A tyrosine on one of the target's strands is the landmark of this site, with a phenylalanine on a helix and several lysines also in reach of the binder. The target is the ribonuclease P protein component from the Patescibacteria group, and the binder is a helical miniprotein of 71 residues. Every structure and change in binding described here is computed, not measured.

Target sequence: MFAQKNRLTKDKEFENVFKNGRSSYDKIIGLKITKNGLDYSRFGVLVSNKISKKAVARNKIKRRVRAVIEKIGLDLKPGYDCVAITLAPILERTYQDMEKSLVKHFKKLKTLKQ

Starting binder, the first baseline: QHDKDAAELMEELLDAMGSAAKEILKIFKKARKKHPHSYKAMVKETRKKLKGKPGKQKLFNEAVSAVKFMM

Modelled complex:
């Protein structure tokens, strides 16, 4: 599921989600989702430069958030482009905190299979 | 303190959106310098500068709603 094809990598892909997407926000993560016309879903994670100016630190946060999305993704409907926007309070949050936030967002946006 | 917290949150949110919000963030930062004590004035000035750019205006309005919800 989270092979190379399941990753948003191009600026145009991110821009499309921002232009056309529906959103849900809390204090640590924002989630934006739009339909993509494919038979599989794609995911991107954005981390503010204000969280860290060091690329290594930002990539660590991206990896943690992506791992949570990969676990949740087993229950997600196909055909969505999804962007997680991480905010500064995420630095002090556990895997479980991030999972609860993202599950709540995916449910609110009606993208879970059940 | 409320205005300062809201302005910092808006900058963080716009920065996190990357290239999609780069111009919006630049305009908001200029509005903050012009109105350093009023988040409401920063928002109003930014909306004015985004007139004629409906995609960016829509994205900024969504960010305003998100900041309000997160406060």
């Amino acid at each position: 599921m989270f092979a190379q094809k399941n990753r948003l990598t191009k600026d145009k892909e991110f821009e499309n989600v921002f232009k056309n997407g529906r959103s849900s926000y809390d204090k640590i993560i924002g989630l934006k989702i739009t339909k993509n016309g494919l038979d599989y879903s794609r995911f991107g994670v954005l981390v503010s430069n204000k969280i860290s100016k060091k690329a290594v630190a930002r990539n660590k946060i991206k990896r943690r958030v992506r791992a949570v999305i990969e676990k949740i993704g087993l229950d997600l409907k196909p055909g969505y482009d999804c962007v997680a926007i991480t905010l500064a309070p995420i630095l002090e949050r556990t895997y479980q905190d991030m999972e609860k936030s993202l599950v709540k967002h995916f449910k609110k946006l009606k993208t879970l299979k059940q | 303190q409320h205005d300062k917290d809201a302005a910092e949150l808006m900058e963080e949110l716009l920065d996190a959106m990357g290239s999609a919000a780069k111009e919006i963030l630049k305009i908001f930062k200029k509005a903050r310098k012009k109105h350093p004590h009023s988040y409401k004035a920063m928002v109003k000035e930014t909306r004015k500068k985004l007139k004629g750019k409906p995609g960016k205006q829509k994205l900024f309005n969504e960010a305003v709603s998100a900041v309000k919800f997160m406060m």

## E62D+F69Q

What happens when binder helix 4 takes E62D+F69Q?

The mutant ranks far higher and becomes the baseline. The shorter D62 keeps the salt bridge with target K32. Binder F69 lay against target Y25, whereas Q69 only grazes Y25 and K108. Elsewhere, binder E12 gains a hydrogen bond to target S48, and binder A20 meets target E15. The binder may be settling differently, though this pair alone cannot show which substitution is responsible.

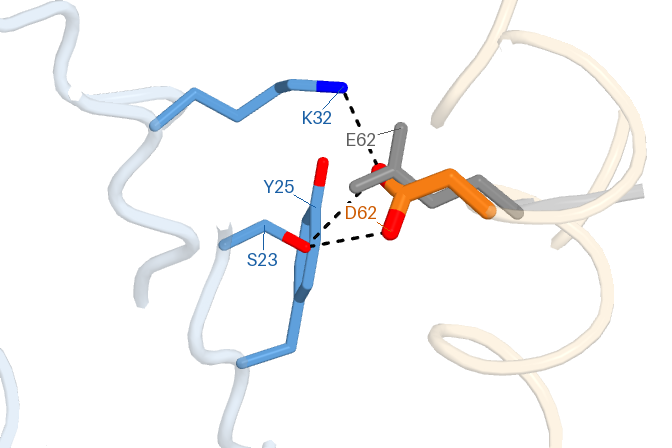
E62D near target S23, Y25 and K32, with the old side chain gray, the new one orange and target residues blue. Only one of the repeated predictions is pictured each time, with dashes for its possible hydrogen bonds; some don't hold up in repeat predictions, and the text doesn't count them.

## E8F+K58R

How does the binder fare with E8F+K58R?

It is expected to be a weaker binder, so the baseline stays. Position 8 in helix 1 hardly reaches target K50 with either side chain. In helix 4, R58 turns a glancing contact into a hydrogen bond with the target K19 backbone. However, binder E12 and D15 lose their hydrogen bonds to target S48 and N49, which may outweigh that gain.

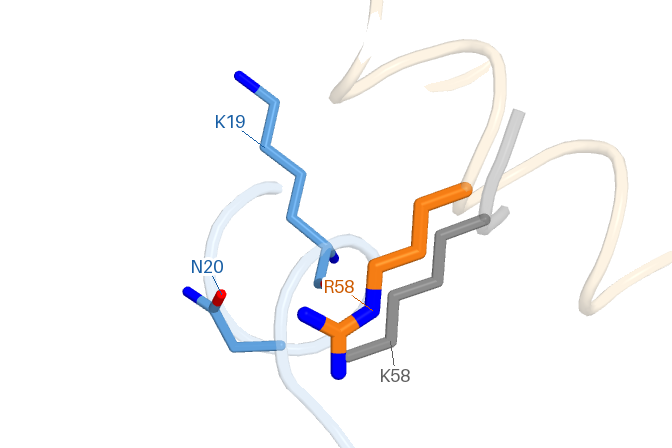
K58R beside target K19 and N20.

## M17Y+M70Q

What if two methionines give way to more polar residues, in M17Y+M70Q?

This is predicted to impair binding greatly, and both methionines stay. Y17 in helix 1 keeps the contacts with target F18 and I85 and adds a hydrogen bond to Y25. Q70 in helix 4 bonds to the target D26 backbone but leaves Y25 and L87. The new hydrogen bonds may not repay the lost nonpolar packing and the cost of burying polar groups.

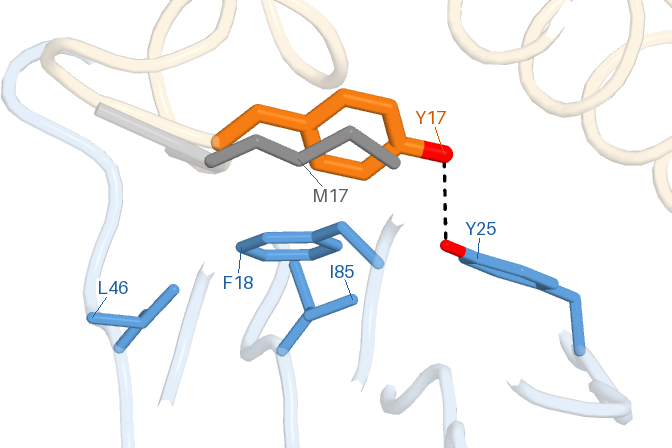
M17Y among target F18, Y25, L46 and I85.

## L59I

Does moving a side chain's branch point, with L59I, matter?

The mutant ranks higher and is carried forward. From helix 4, leucine rested on target F18, while isoleucine reaches both F18 and K19. It plausibly fits better between the aromatic ring and the lysine's hydrocarbon stem, even though binder M70 loses touch with target D26.

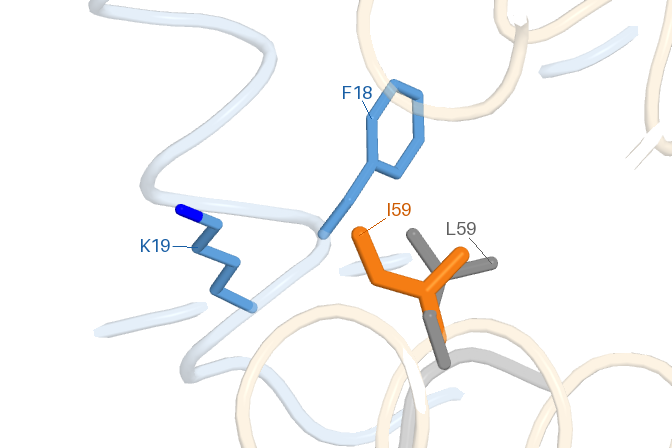
L59I beside target F18 and K19.

## I59E+M70Q

What does I59E+M70Q do to the interface?

A much weaker binder is expected, and the pair is dropped. E59 still touches target F18 but loses K19, despite their opposite charges. Q70 gives up target Y25 and L87 for contacts with D26 and K27, including a backbone hydrogen bond to D26. Both substitutions take hydrophobic side chains off nonpolar surfaces, so either could be costly.

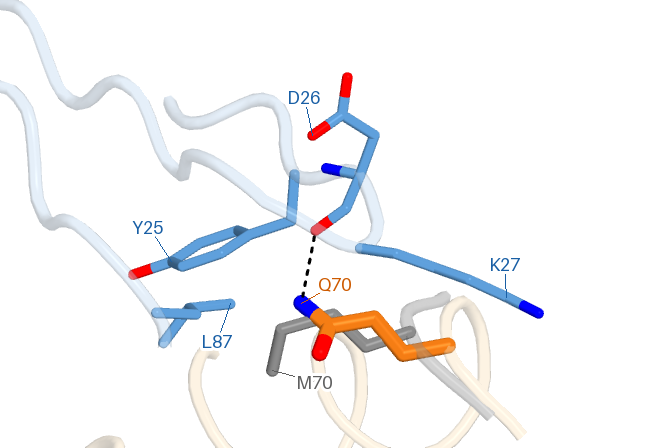
M70Q with target Y25, D26, K27 and L87.

## A20S+I59L

How does A20S+I59L compare with the baseline?

It ranks lower and is set aside. S20 in helix 2 keeps target F18 but loses E15, and L59 gives up target K19. Leucine has already ranked below isoleucine here, so that reversal could explain the result without any harm from serine.

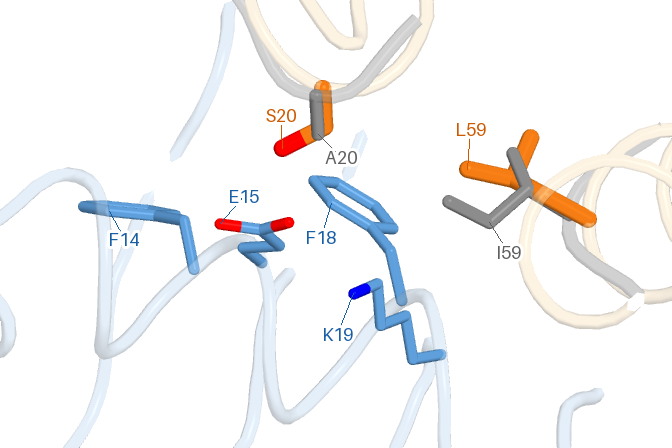
A20S and I59L near target F14, E15, F18 and K19.

## D62S

What follows when D62S removes a charge?

The substitution is predicted to impair binding, so D62 remains. Its salt bridge with target K32 becomes a hydrogen bond from neutral serine, which suggests that the charge helps in this baseline. Binder K58 also loses its hold on target K19 and the G21 backbone, although binder L13 picks up target I85.

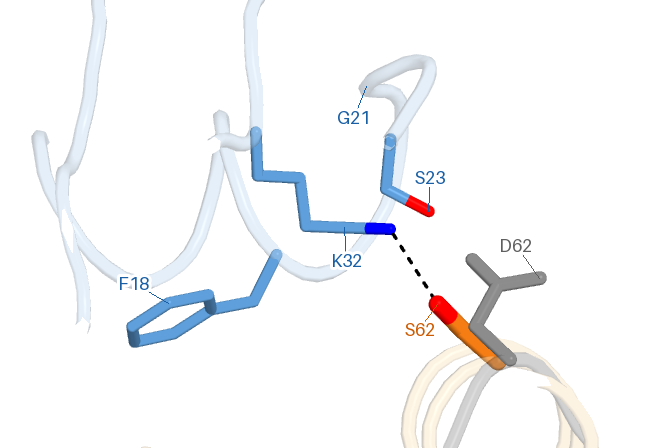
D62S with target F18, G21, S23 and K32.

## L13Y+A66M

What comes of the larger side chains in L13Y+A66M?

The mutant ranks lower, leaving the baseline in place. Position 13 in helix 1 shifts from target Y25 to I85, while binder M17 loses I85, perhaps displaced by the tyrosine. M66 in helix 4 lies against target Y25 just as alanine did, so its extra bulk finds no new partner.

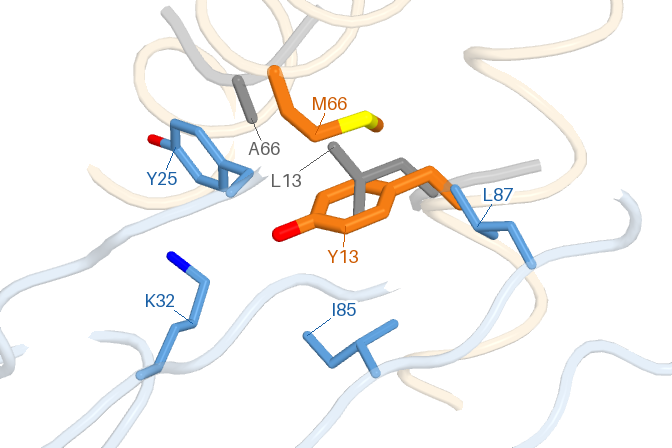
L13Y and A66M near target Y25, K32, I85 and L87.

## M17F+A20R

Where does M17F+A20R stand?

It ranks about level with the baseline and is not adopted. F17 adds target Y25 to the methionine's contacts with F18 and I85. R20 keeps target F18, trades E15 for F14 and forms a salt bridge with D11. Binder I59 loses target K19, however, which may offset these gains, and exposed salt bridges often contribute little.

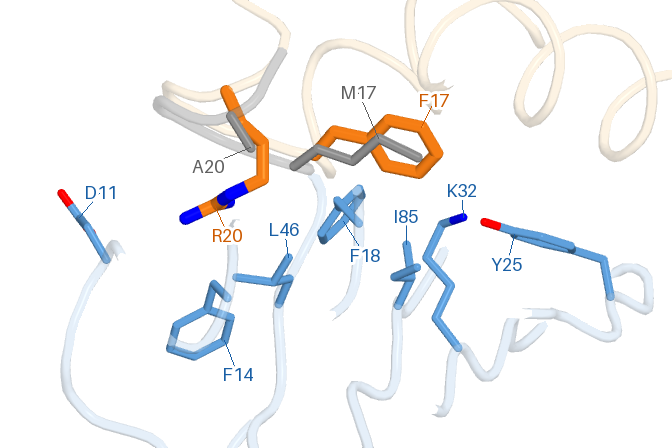
M17F and A20R among target D11, F14, F18, Y25 and I85.

## I59E+M70Y

What is the effect of I59E+M70Y on helix 4's side of the interface?

The pair is predicted to impair binding severely and is discarded. In the baseline, I59 covers target F18 and K19, and M70 covers target Y25 and L87. The mutant cannot be placed reliably on the target, so there are no new contacts to interpret. Disturbing both patches at once is a plausible cause.

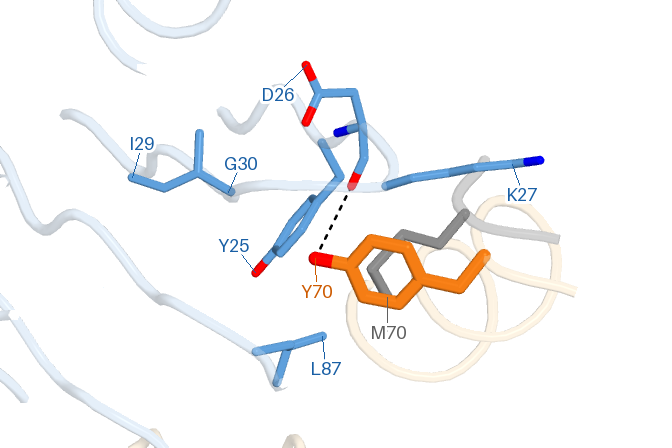
M70Y with target Y25, D26, K27 and L87.

## E8I+E11K

Does replacing two acids in helix 1, through E8I+E11K, make a difference?

Predicted binding is essentially unchanged, and the baseline holds. Position 8 only brushes target K50 before and after, and position 11 has no lasting partner with either charge. Both seem peripheral to this interface.

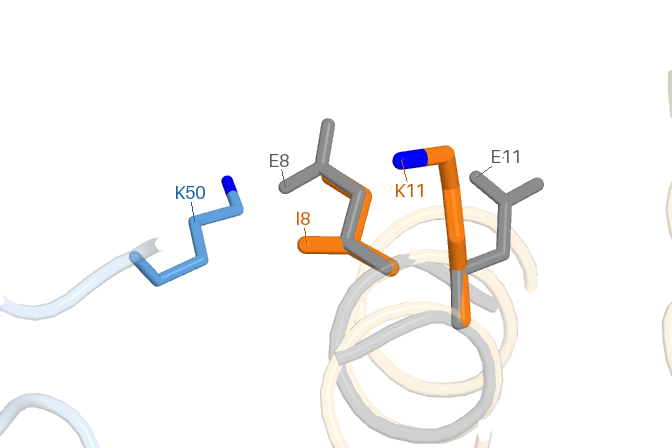
E8I and E11K near target K50.

## E12D+A66G

What happens when E12D+A66G shortens two side chains?

The mutant ranks about the same and is not kept. D12 forms a salt bridge with target K50 but lacks glutamate's contact with L87 and hydrogen bond to the A88 backbone. G66 scarcely meets target Y25, and binder M70 loses it, while binder D62 gains hydrogen bonds to target S23 and Y25. The gains and losses appear to cancel.

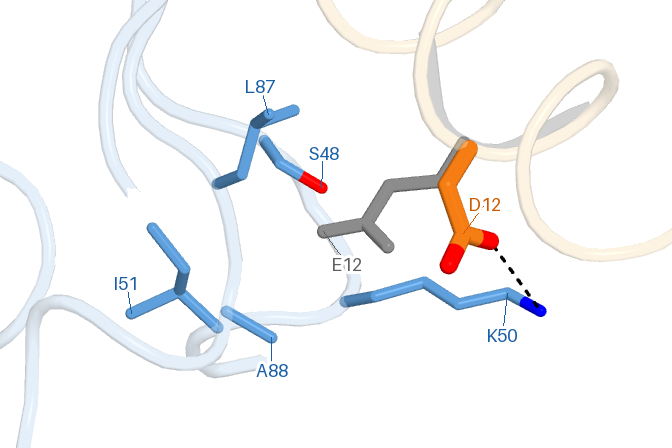
E12D with target S48, K50, L87 and A88.

## A16I+M70S

How does A16I+M70S, enlarging one residue and shrinking another, turn out?

It is expected to be a stronger binder and becomes the baseline. In helix 1, alanine touched only target S48, whereas I16 also reaches the hydrophobic strand residues L46 and I85. S70 exchanges target Y25 and L87 for a hydrogen bond to the D26 backbone. Binder L13 and M17 lose target Y25 and I85, respectively. The new packing at 16 is the likelier benefit, but neither substitution is tested alone.

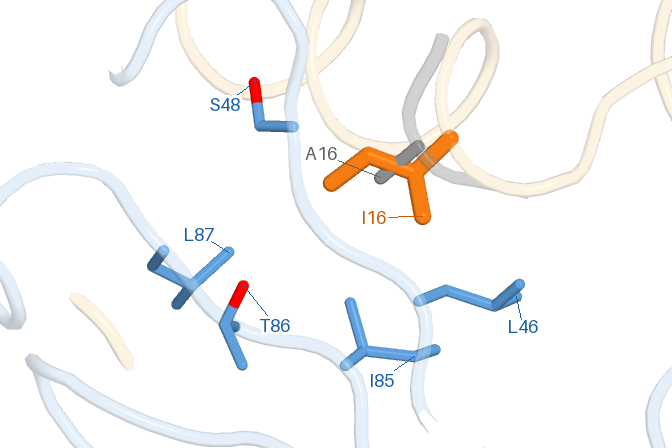
A16I beside target L46, S48 and I85.

## Q69F

What if Q69F restores the starting phenylalanine?

The mutant ranks far lower, so Q69 stays. In this baseline the glutamine lies against target Y25 and hydrogen bonds to its backbone. Phenylalanine's side chain cannot make that bond and only skims Y25. This single substitution shows that glutamine is favored here, probably for its polar tip, and suggests that F69Q contributed to the earlier gain.

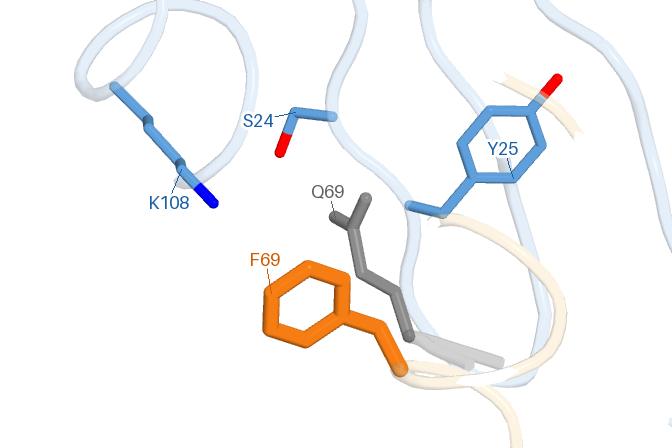
Q69F near target S24, Y25 and K108.

## E11Q+I16E

What does E11Q+I16E bring to helix 1?

It is expected to make a far weaker binder and is not retained. Position 11 still has no steady partner. E16 keeps isoleucine's neighbors, adds target V47 and bonds to the S48 backbone, while binder K58 loses target K19. Despite the added contacts, pulling a carboxylate out of water to sit against target L46 and I85 is probably expensive.

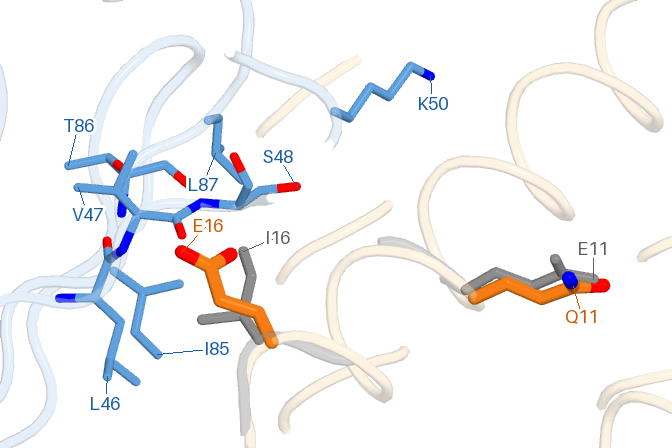
I16E and E11Q with target L46, V47, S48, K50 and I85.

## L13D+S70M

What results from L13D+S70M?

The pair is predicted to improve binding and forms the new baseline. L13 had only faint contacts, but D13 presses against target Y25 and hydrogen bonds to it. M70 gives up the target D26 backbone bond to regain Y25 and L87. Binder E12 also gains target L87, while binder D62 loses its salt bridge to target K32. Fuller engagement of Y25 may explain the gain, though the credit cannot be divided.

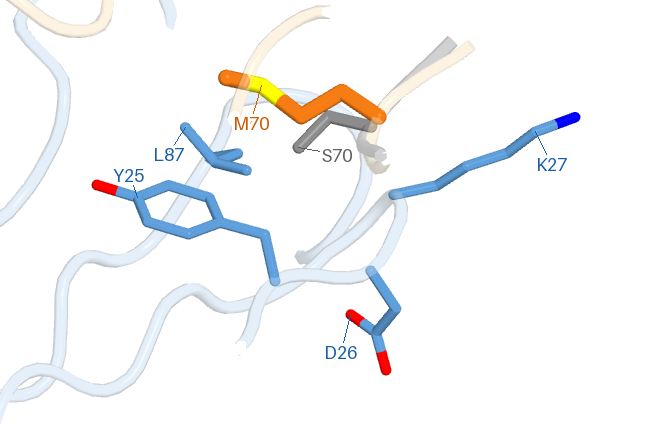
S70M beside target Y25, D26, K27 and L87.

## M70W

How does the large ring of M70W compare with methionine?

The mutant ranks far lower, and M70 is kept. Tryptophan retains target L87 but contacts K27 in place of Y25. The rigid ring probably cannot settle between Y25 and L87 as flexible methionine does.

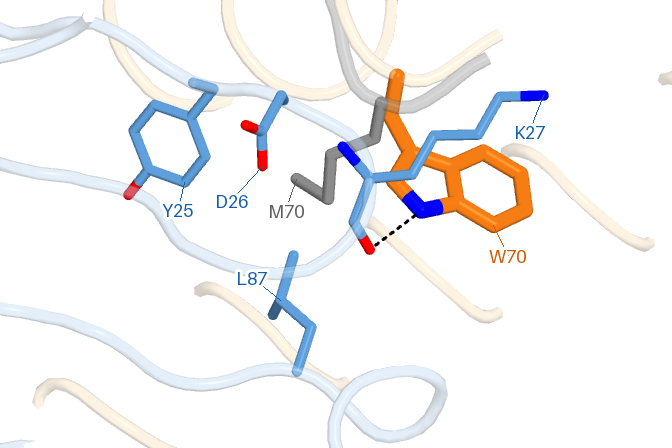
M70W among target Y25, D26, K27 and L87.

## What this target wants

The best design carries L13D+A16I+L59I+E62D+F69Q and ranks far higher than the start, with a confidently predicted interface.

Final sequence: QHDKDAAELMEEDLDIMGSAAKEILKIFKKARKKHPHSYKAMVKETRKKLKGKPGKQKIFNDAVSAVKQMM

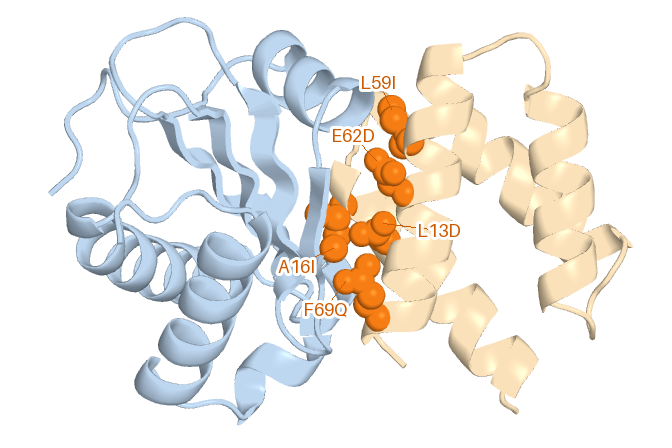
The whole final complex, with the target pale blue, the binder pale orange and side chains that differ from the start as orange spheres.

The predictions favor a binder that surrounds target Y25 with both polar and nonpolar partners: hydrogen bonds from D13 and Q69, and packing from small A66 and flexible M70. They favor hydrophobic residues on two other patches, with binder I16 against target L46 and I85, and binder M17, A20 and I59 around target F18. At 59, isoleucine is preferred to leucine.

Around these patches, binder E12, D15 and K58 supply hydrogen bonds to target S48, A88, N49 and G21. Aspartate ranks above serine at binder position 62, although its salt bridge is absent from the final model. Binder positions 8 and 11 appear to matter little.

The predictions argue most clearly against phenylalanine at binder position 69 and tryptophan at 70. Paired substitutions also warn against glutamate at 16 or 59, where its charge faces hydrophobic parts of the target.